# Shaping an antibody against a DUF4242 protein

The target is a bacterial DUF4242 domain-containing protein. Its binding site is mostly helical and includes a short loop, with hydrophobic side chains lying among acidic ones.

Target sequence: MNKYIATHTFKSEALRTQYYEVAGSMAPADIKAMVTGDKAVCLKNWTNGEKSMKAYCQWEADSPEAIIEQLGDMNNFFHTESEEMNDEIDFTSM

Starting antibody Fv: VH: QVQLVQSGAEVKKPGASVKVSCKASGYNFEIYGMHWVRQAPGQGLEWMGYIVPVINLIKYNEKFRGKATMTSDTSASTAYMELSSLRSDDTAVYYCARFAYKSGGLAYWGQGTTVTVSS VL: DIVMTQSPSTLSASVGDRVTITCKASQDVYKVLAWYQQKPGKAPKLLISDATRLQSGVPSRFSGSGSGTEFTLTISSLQPDDFATYFCQQHWSSPLTFGQGTKLEIK

Backbone model:
Amino acid sequence: MNKYIATHTFKSEALRTQYYEVAGSMAPADIKAMVTGDKAVCLKNWTNGEKSMKAYCQWEADSPEAIIEQLGDMNNFFHTESEEMNDEIDFTSM
Amino acid sequence: QVQLVQSGAEVKKPGASVKVSCKASGYNFEIYGMHWVRQAPGQGLEWMGYIVPVINLIKYNEKFRGKATMTSDTSASTAYMELSSLRSDDTAVYYCARFAYKSGGLAYWGQGTTVTVSS
Amino acid sequence: DIVMTQSPSTLSASVGDRVTITCKASQDVYKVLAWYQQKPGKAPKLLISDATRLQSGVPSRFSGSGSGTEFTLTISSLQPDDFATYFCQQHWSSPLTFGQGTKLEIK
Repeated sequence: MNKYIATHTFKSEALRTQYYEVAGSMAPADIKAMVTGDKAVCLKNWTNGEKSMKAYCQWEADSPEAIIEQLGDMNNFFHTESEEMNDEIDFTSM
Repeated sequence: QVQLVQSGAEVKKPGASVKVSCKASGYNFEIYGMHWVRQAPGQGLEWMGYIVPVINLIKYNEKFRGKATMTSDTSASTAYMELSSLRSDDTAVYYCARFAYKSGGLAYWGQGTTVTVSS
Repeated sequence: DIVMTQSPSTLSASVGDRVTITCKASQDVYKVLAWYQQKPGKAPKLLISDATRLQSGVPSRFSGSGSGTEFTLTISSLQPDDFATYFCQQHWSSPLTFGQGTKLEIK
């Protein structure tokens, strides 16, 4: 698997609102299960509610296409573009 | 105002089935999970599962897999739970419920549907 | 499954008392815990979400605390309306699970 940063751009403000309502209606572990598969695993997610039309995810995945497949029906809320990012520096571990 | 109104009490014989309905109003039905919770007489609360219509998600408590079937009809803003092969220990009050806005916790509850299974 | 264990199972108290109900989770549930009040013949009522967030319309004498595996519901000065059964519930992991309940009775 390779490392990716995925950018999710909501398709509209209405779909952004619906996304947050759907996610807020689910148990956190079920959200994790939706983004955890054999070919793609989401490690972290960053959102900013109604202040941003974007959300970001850190993935390990076989390909950008595997990320899209893993997201499934969540793709109704946003477009996803992924960029491979293999190198990391964690300044808190130094 | 969010309201959940359930179908009326049912008395059934062992081996029958029953379908409980939960009609929702006051919110966009398809984007919230509808949970089902049961309470046997004199007992605590037991989560049975939920359905989130807009993403086609159905999650069962494995204890009730094969016993309970949850469905929804978005055009009628109604959730259903069918119990099959009823036994006397299925006697309980069955609630539908929905999470609070922005936070967890079941903030909105139906009035409950009493299902009694007796010979 | 995450097991939620409440203590005590039954609590006798008088109006004006401070009461404390404890809930223990078999695994870390972070702050993803709710408290409910239930009176006979009625649906449960959500009191507290996210371990500490008091719901609208719930009296300020109710408070919640804790995180991880140990949580507490406190009623600072018991009122006649507070005699009921109380449940905790985690929704960190499916299946969502309730504690067995604490019946609060008038002494």

Antibody residues carry HC for the heavy chain or LC for the light chain, and residues without a prefix belong to the target. Numbering runs sequentially along each chain. Every structure and outcome here comes from computation, not measurement. Each round is compared with the baseline, the best design up to that point.

## 1. HC Y32K

Is HC Y32K good or bad for binding? Neither, according to the prediction, so the baseline stays.

The CDR-H1 tyrosine rests against target E21. Lysine keeps that contact and adds a salt bridge, while HC I55 loses its contact with M26. Pairing opposite charges may gain little when both must shed water to meet.

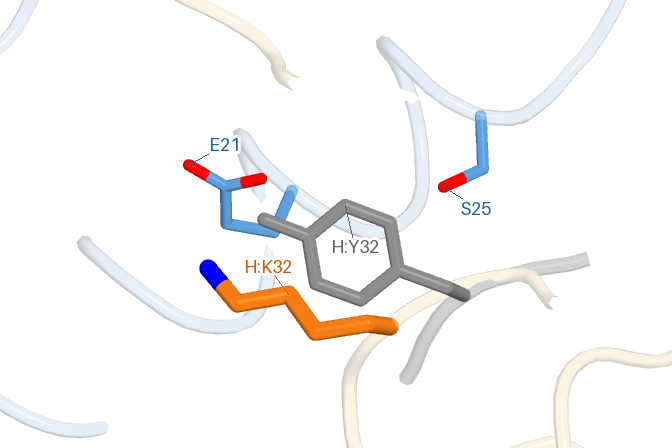
HC Y32K near target E21 and S25, with the old side chain gray, the new one orange and target residues blue. In every panel, a dashed line is a polar contact in that particular model; only those that persist from model to model count as bonds in the text.

## 2. HC G33R, HC I55V and LC H91L

Is a variant with HC G33R, HC I55V and LC H91L likely to gain or lose affinity? It is predicted to lose a great deal, and is set aside.

In the baseline, the HC G33 backbone hydrogen-bonds to S25, HC I55 nestles among V22, M26, M34, D73 and F77, and LC H91 grazes A27 and P28. The variant cannot be placed reliably on the target. Arginine could crowd the interface and valine could leave a gap, but this round cannot separate their effects.

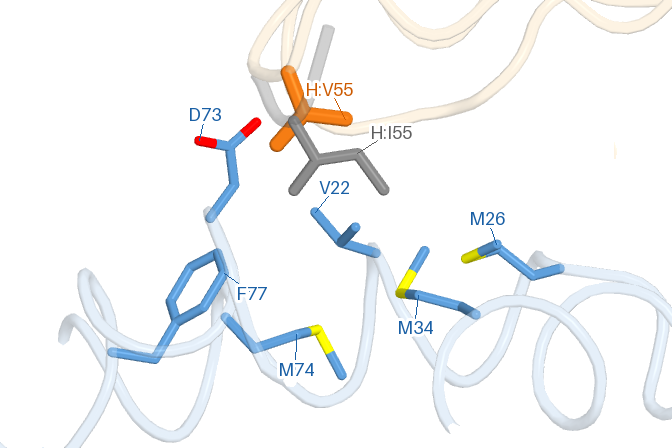
HC I55V with target V22, M26, M34, D73, M74 and F77.

## 3. LC H91L

Does LC H91L alone improve the fit to the target? Yes, predicted binding improves, and this becomes the baseline.

Like histidine, leucine at this CDR-L3 position only brushes A27 and P28. Elsewhere, HC V54 gains contact with F77, so the benefit may be indirect. The result also points to one or both HC mutations as the likely trouble in round 2.

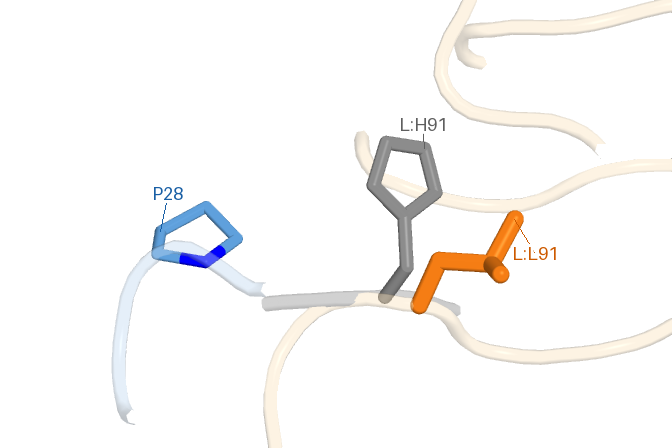
LC H91L beside target P28.

## 4. HC Y50A

Up, down or flat: where does HC Y50A send binding? Far down in the prediction, so tyrosine stays.

This CDR-H2 tyrosine lies against M26 and hydrogen-bonds to both D30 and the A27 backbone. Alanine has neither the ring nor the hydroxyl for those jobs, which plausibly explains why no dependable complex emerges.

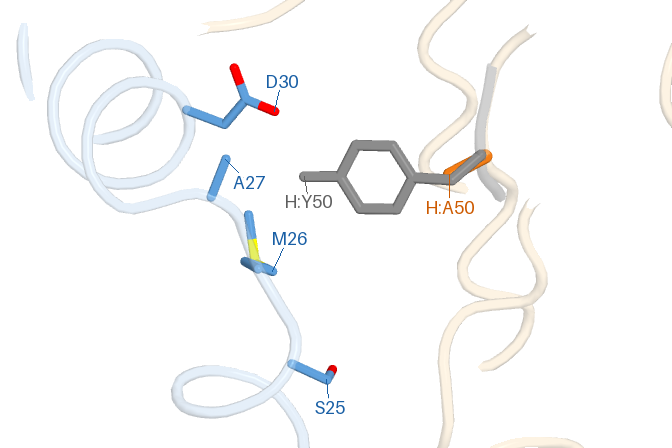
HC Y50A laid onto the earlier design's pose, with target S25, M26, A27 and D30.

## 5. LC L96P

Would you classify LC L96P as affinity-enhancing, affinity-reducing or neutral? It is computed to be strongly affinity-reducing, and is dropped.

The CDR-L3 leucine hardly reaches A27, and the variant's placement is uncertain, so contacts do not explain the loss. Leucine may support the shape of the binding loops in a way that proline, with its constrained backbone, cannot.

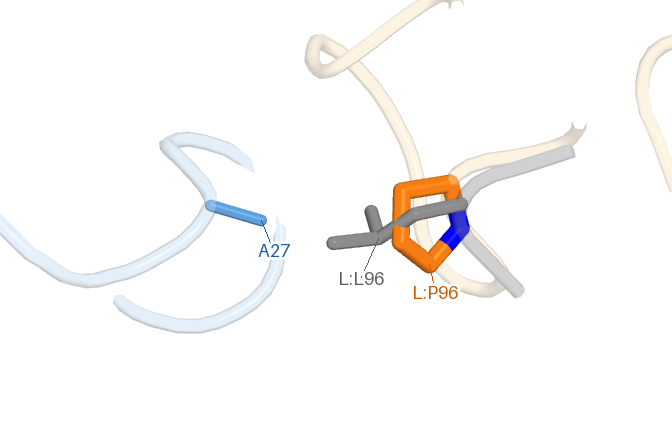
LC L96P laid onto the earlier design's pose, with target A27.

## 6. LC W92A

Where does LC W92A stand relative to the baseline? Far behind in predicted binding, so tryptophan remains.

In CDR-L3, LC W92 presses against P28 and forms a backbone-to-backbone hydrogen bond with A29. Alanine could in principle keep that bond, yet the variant finds no convincing pose. Aromatic rings pair well with proline, and losing that broad surface is a likely cause.

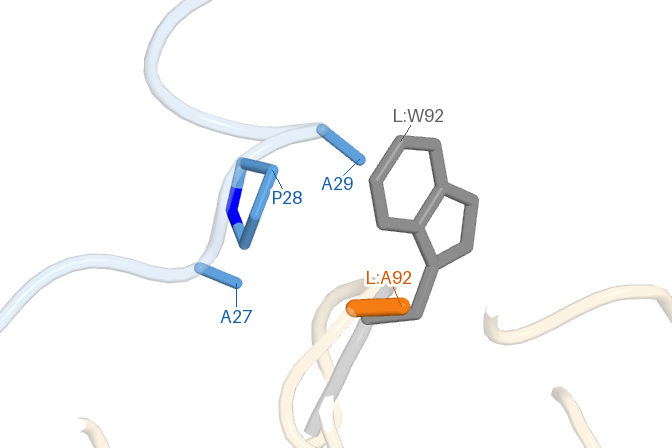
LC W92A with target A27, P28 and A29.

## 7. HC F99N

Good or bad for binding: HC F99N? Good, by the prediction, and it joins the baseline.

Both side chains sit against S25 from CDR-H3, and the only contact change is that HC Y32 loses a hydrogen bond to E21. That does not account for the gain, although a polar amide may be a better neighbour for serine than a phenyl ring is.

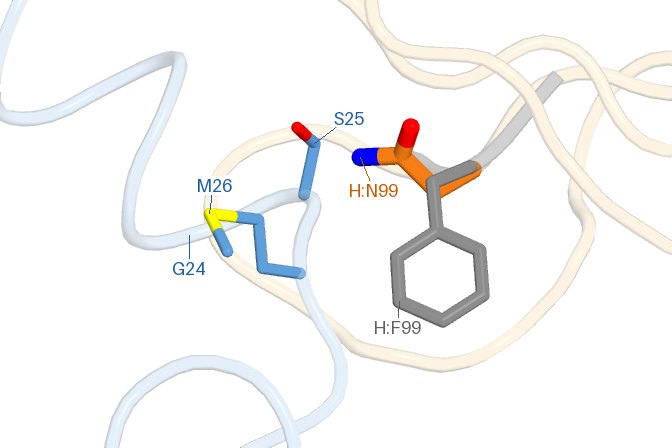
HC F99N with target G24, S25 and M26.

## 8. HC N56H, HC S103G and LC S93A

Are HC N56H, HC S103G and LC S93A together likely to raise or lower affinity? They are predicted to raise it, and all three carry forward.

HC H56 preserves asparagine's hydrogen bond to D73, and LC A93 skims A27 and A29 as serine does. In CDR-H3, HC G103 turns a glancing contact with G24 into a hydrogen bond between backbones, perhaps through glycine's flexibility. HC Y32 also regains its bond to E21. No single mutation can be given the credit.

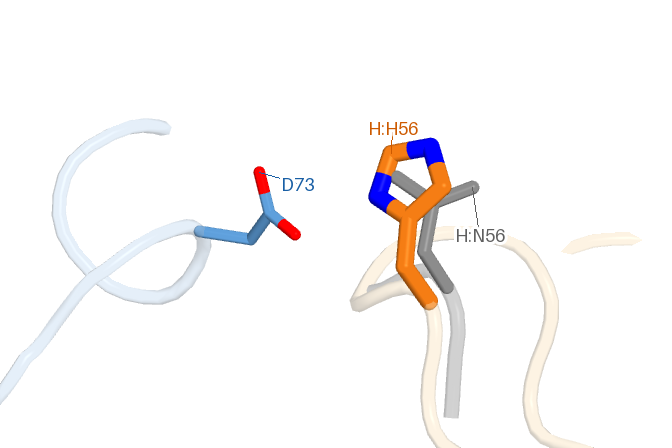
HC N56H beside target D73.

## 9. LC L96F

Does LC L96F improve complementarity at the interface? No, predicted binding worsens sharply, and leucine stays.

A larger side chain might seem able to extend leucine's faint contact with A27, but the variant has no reliable bound arrangement. Since proline also fares badly, the position probably needs leucine's particular shape within the antibody.

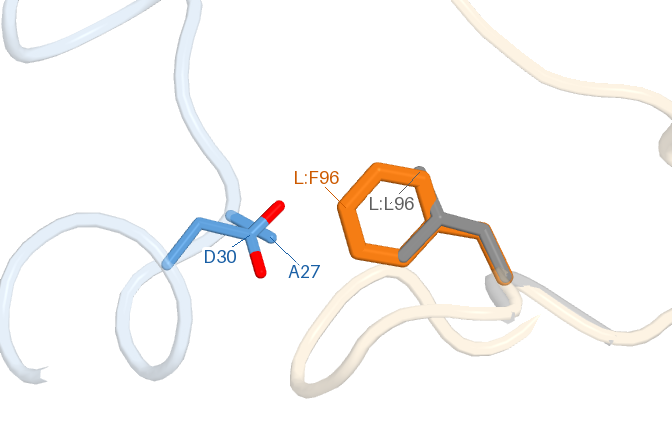
LC L96F laid onto the earlier design's pose, with target A27 and D30.

## 10. LC S94D

Does binding go up, go down or stay flat with LC S94D? Down, as modelled, so serine is kept.

The CDR-L3 serine hydrogen-bonds to D30. Aspartate instead puts a negative charge beside that acid, and repulsion is the likely cost. The bond between HC G103 and G24 also disappears.

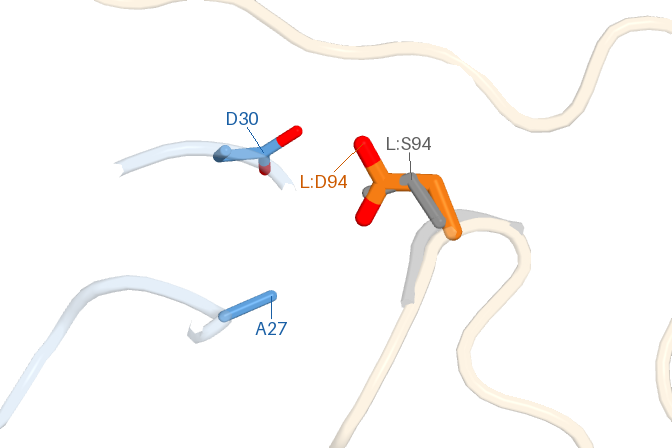
LC S94D with target A27 and D30.

## 11. HC Y32H

Is HC Y32H affinity-enhancing, affinity-reducing or neutral? Neutral in the prediction, leaving the baseline unchanged.

Histidine still leans on E21 but lacks tyrosine's hydrogen bond to it. Together with the lysine result, this suggests that the exact interaction between this position and E21 matters little.

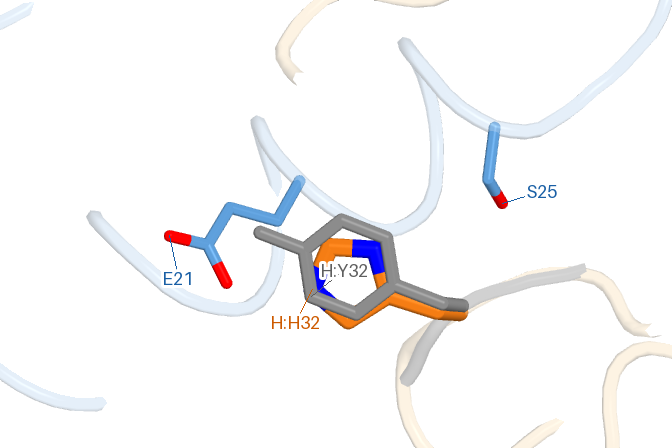
HC Y32H with target E21 and S25.

## 12. HC N99Y

Where would you place HC N99Y against the baseline? Behind it in predicted binding, so asparagine stays.

In the current baseline, HC N99 both touches S25 and hydrogen-bonds to it. Tyrosine covers G24 and S25 without that bond, and HC G103 loses its bond to G24. A salt bridge gained between HC K59 and D30 apparently does not compensate.

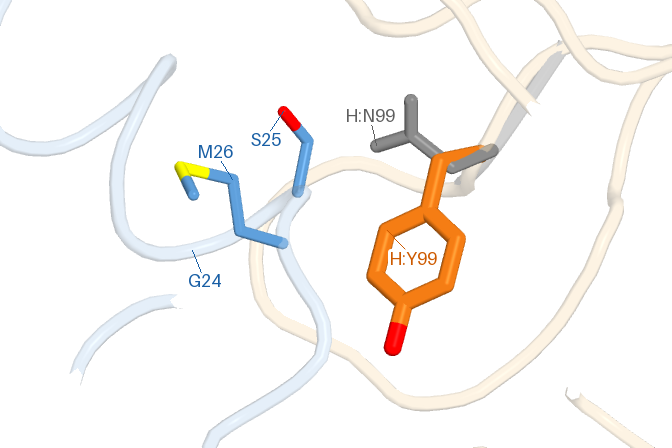
HC N99Y with target G24, S25 and M26.

## 13. HC I55H

Is HC I55H good or bad for binding? It is predicted to be bad, and is not kept.

The CDR-H2 isoleucine contacts V22, M26, D73 and F77. Histidine keeps the first two and reaches M34, but gives up D73 and F77. Other contacts shift: HC V52, HC V54 and HC N99 gain some, while HC Y50 and HC L57 leave M26 and HC G103 loses its bond to G24. This largely hydrophobic patch seems to prefer a nonpolar side chain.

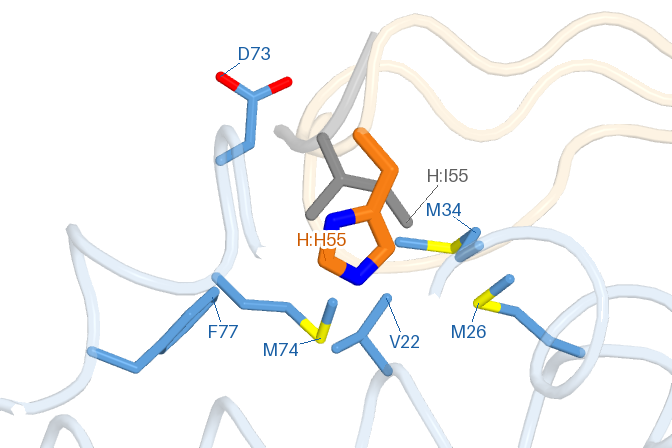
HC I55H with target V22, M26, M34, D73, M74 and F77.

## 14. HC Y50F

Is the HC Y50F variant likely to gain or lose affinity? It is expected to lose heavily, and the baseline stands.

Phenylalanine retains the ring that meets M26 and D30, but lacks the hydroxyl that bonds to D30 and the A27 backbone. As with alanine, no trustworthy pose results. The ring alone appears insufficient, which points to those hydrogen bonds as an anchor.

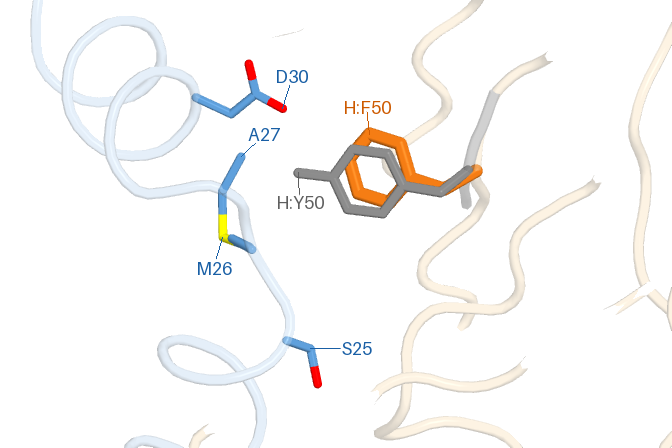
HC Y50F laid onto the earlier design's pose, with target S25, M26, A27 and D30.

## 15. HC N99W

Does HC N99W improve the fit at the interface? No, predicted binding is about the same, and asparagine remains.

Tryptophan spreads over S25, M26 and A27, trading the hydrogen bond to S25 for one to the G24 backbone. HC K102 replaces HC G103 as the backbone partner of G24. HC Y32 gains contact with S25 and HC I55 with M34, while HC Y50 loses its bond to A27. These changes seem to cancel, so bulk alone is unlikely to explain round 12.

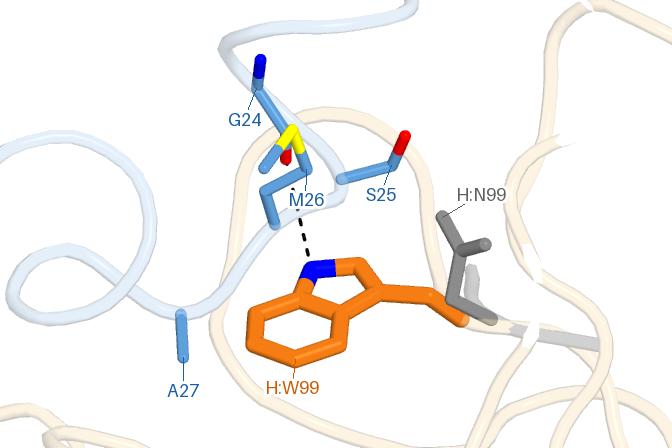
HC N99W with target G24, S25, M26 and A27.

## 16. HC N99G

Up, down or flat: how does binding move with HC N99G? Down, by computation, so the mutation is dropped.

Glycine gives up asparagine's packing and hydrogen bond with S25 and makes no lasting target contact, though LC V32 now meets P28. The two best residues tried here, asparagine and tryptophan, can both hydrogen-bond to this stretch of the target, which may be what sets them apart.

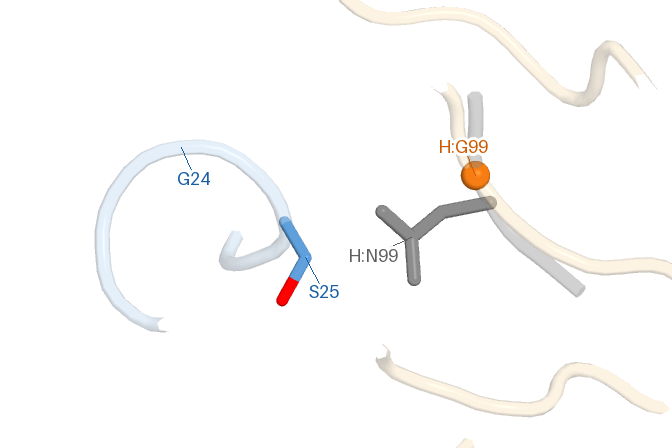
HC N99G with target G24 and S25.

## 17. HC V52I

How would you classify HC V52I: affinity-enhancing, affinity-reducing or neutral? Affinity-enhancing in the prediction, and it becomes the baseline.

The CDR-H2 valine only just reaches V22, S25 and M26. Isoleucine, one carbon larger, settles against S25 and M26. It probably fills a small gap while keeping valine's branched, nonpolar character.

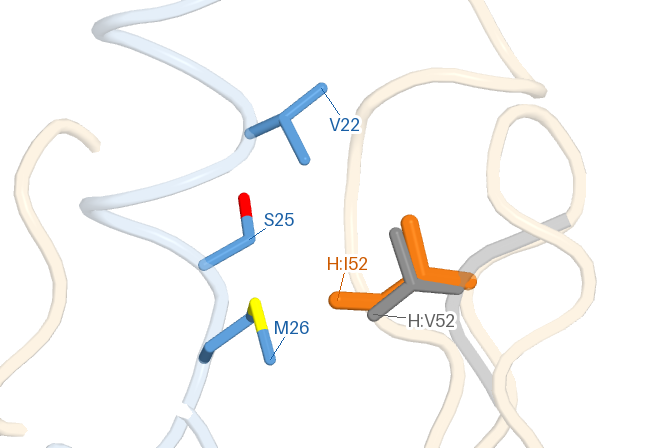
HC V52I with target V22, S25 and M26.

## What this target asks of a binder

The best design carries HC V52I, HC N56H, HC F99N, HC S103G, LC H91L and LC S93A. Its predicted binding is far better than the starting antibody's, and its interface is modelled with confidence.

Final sequence: VH: QVQLVQSGAEVKKPGASVKVSCKASGYNFEIYGMHWVRQAPGQGLEWMGYIIPVIHLIKYNEKFRGKATMTSDTSASTAYMELSSLRSDDTAVYYCARNAYKGGGLAYWGQGTTVTVSS VL: DIVMTQSPSTLSASVGDRVTITCKASQDVYKVLAWYQQKPGKAPKLLISDATRLQSGVPSRFSGSGSGTEFTLTISSLQPDDFATYFCQQLWASPLTFGQGTKLEIK

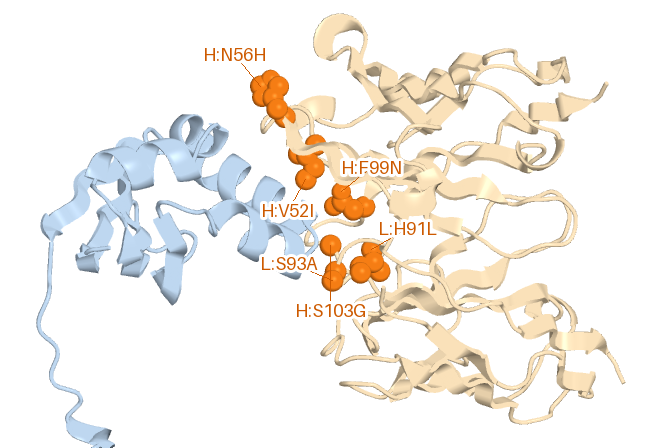
The whole final complex, with the target pale blue, the binder pale orange and side chains that differ from the start as orange spheres.

The predictions favor a binder that grips the target from G24 to D30. That means tyrosine at HC 50, with its hydroxyl serving A27 and D30, tryptophan at LC 92 against P28, and an uncharged hydrogen-bonding residue such as serine at LC 94. Isoleucines at HC 52 and HC 55 suit the hydrophobic surface around M26, with the latter reaching V22 and F77.

HC 99 does best with a side chain that hydrogen-bonds to S25 or G24, while HC 32 is tolerant. Leucine is favored at LC 91 and LC 96 despite little direct contact. Histidine at HC 56, glycine at HC 103 and alanine at LC 93 are supported only as a set.

The predictions discourage a negative charge beside D30, a polar ring at HC 55, proline or phenylalanine at LC 96, and trimming the side chains of HC Y50 or LC W92.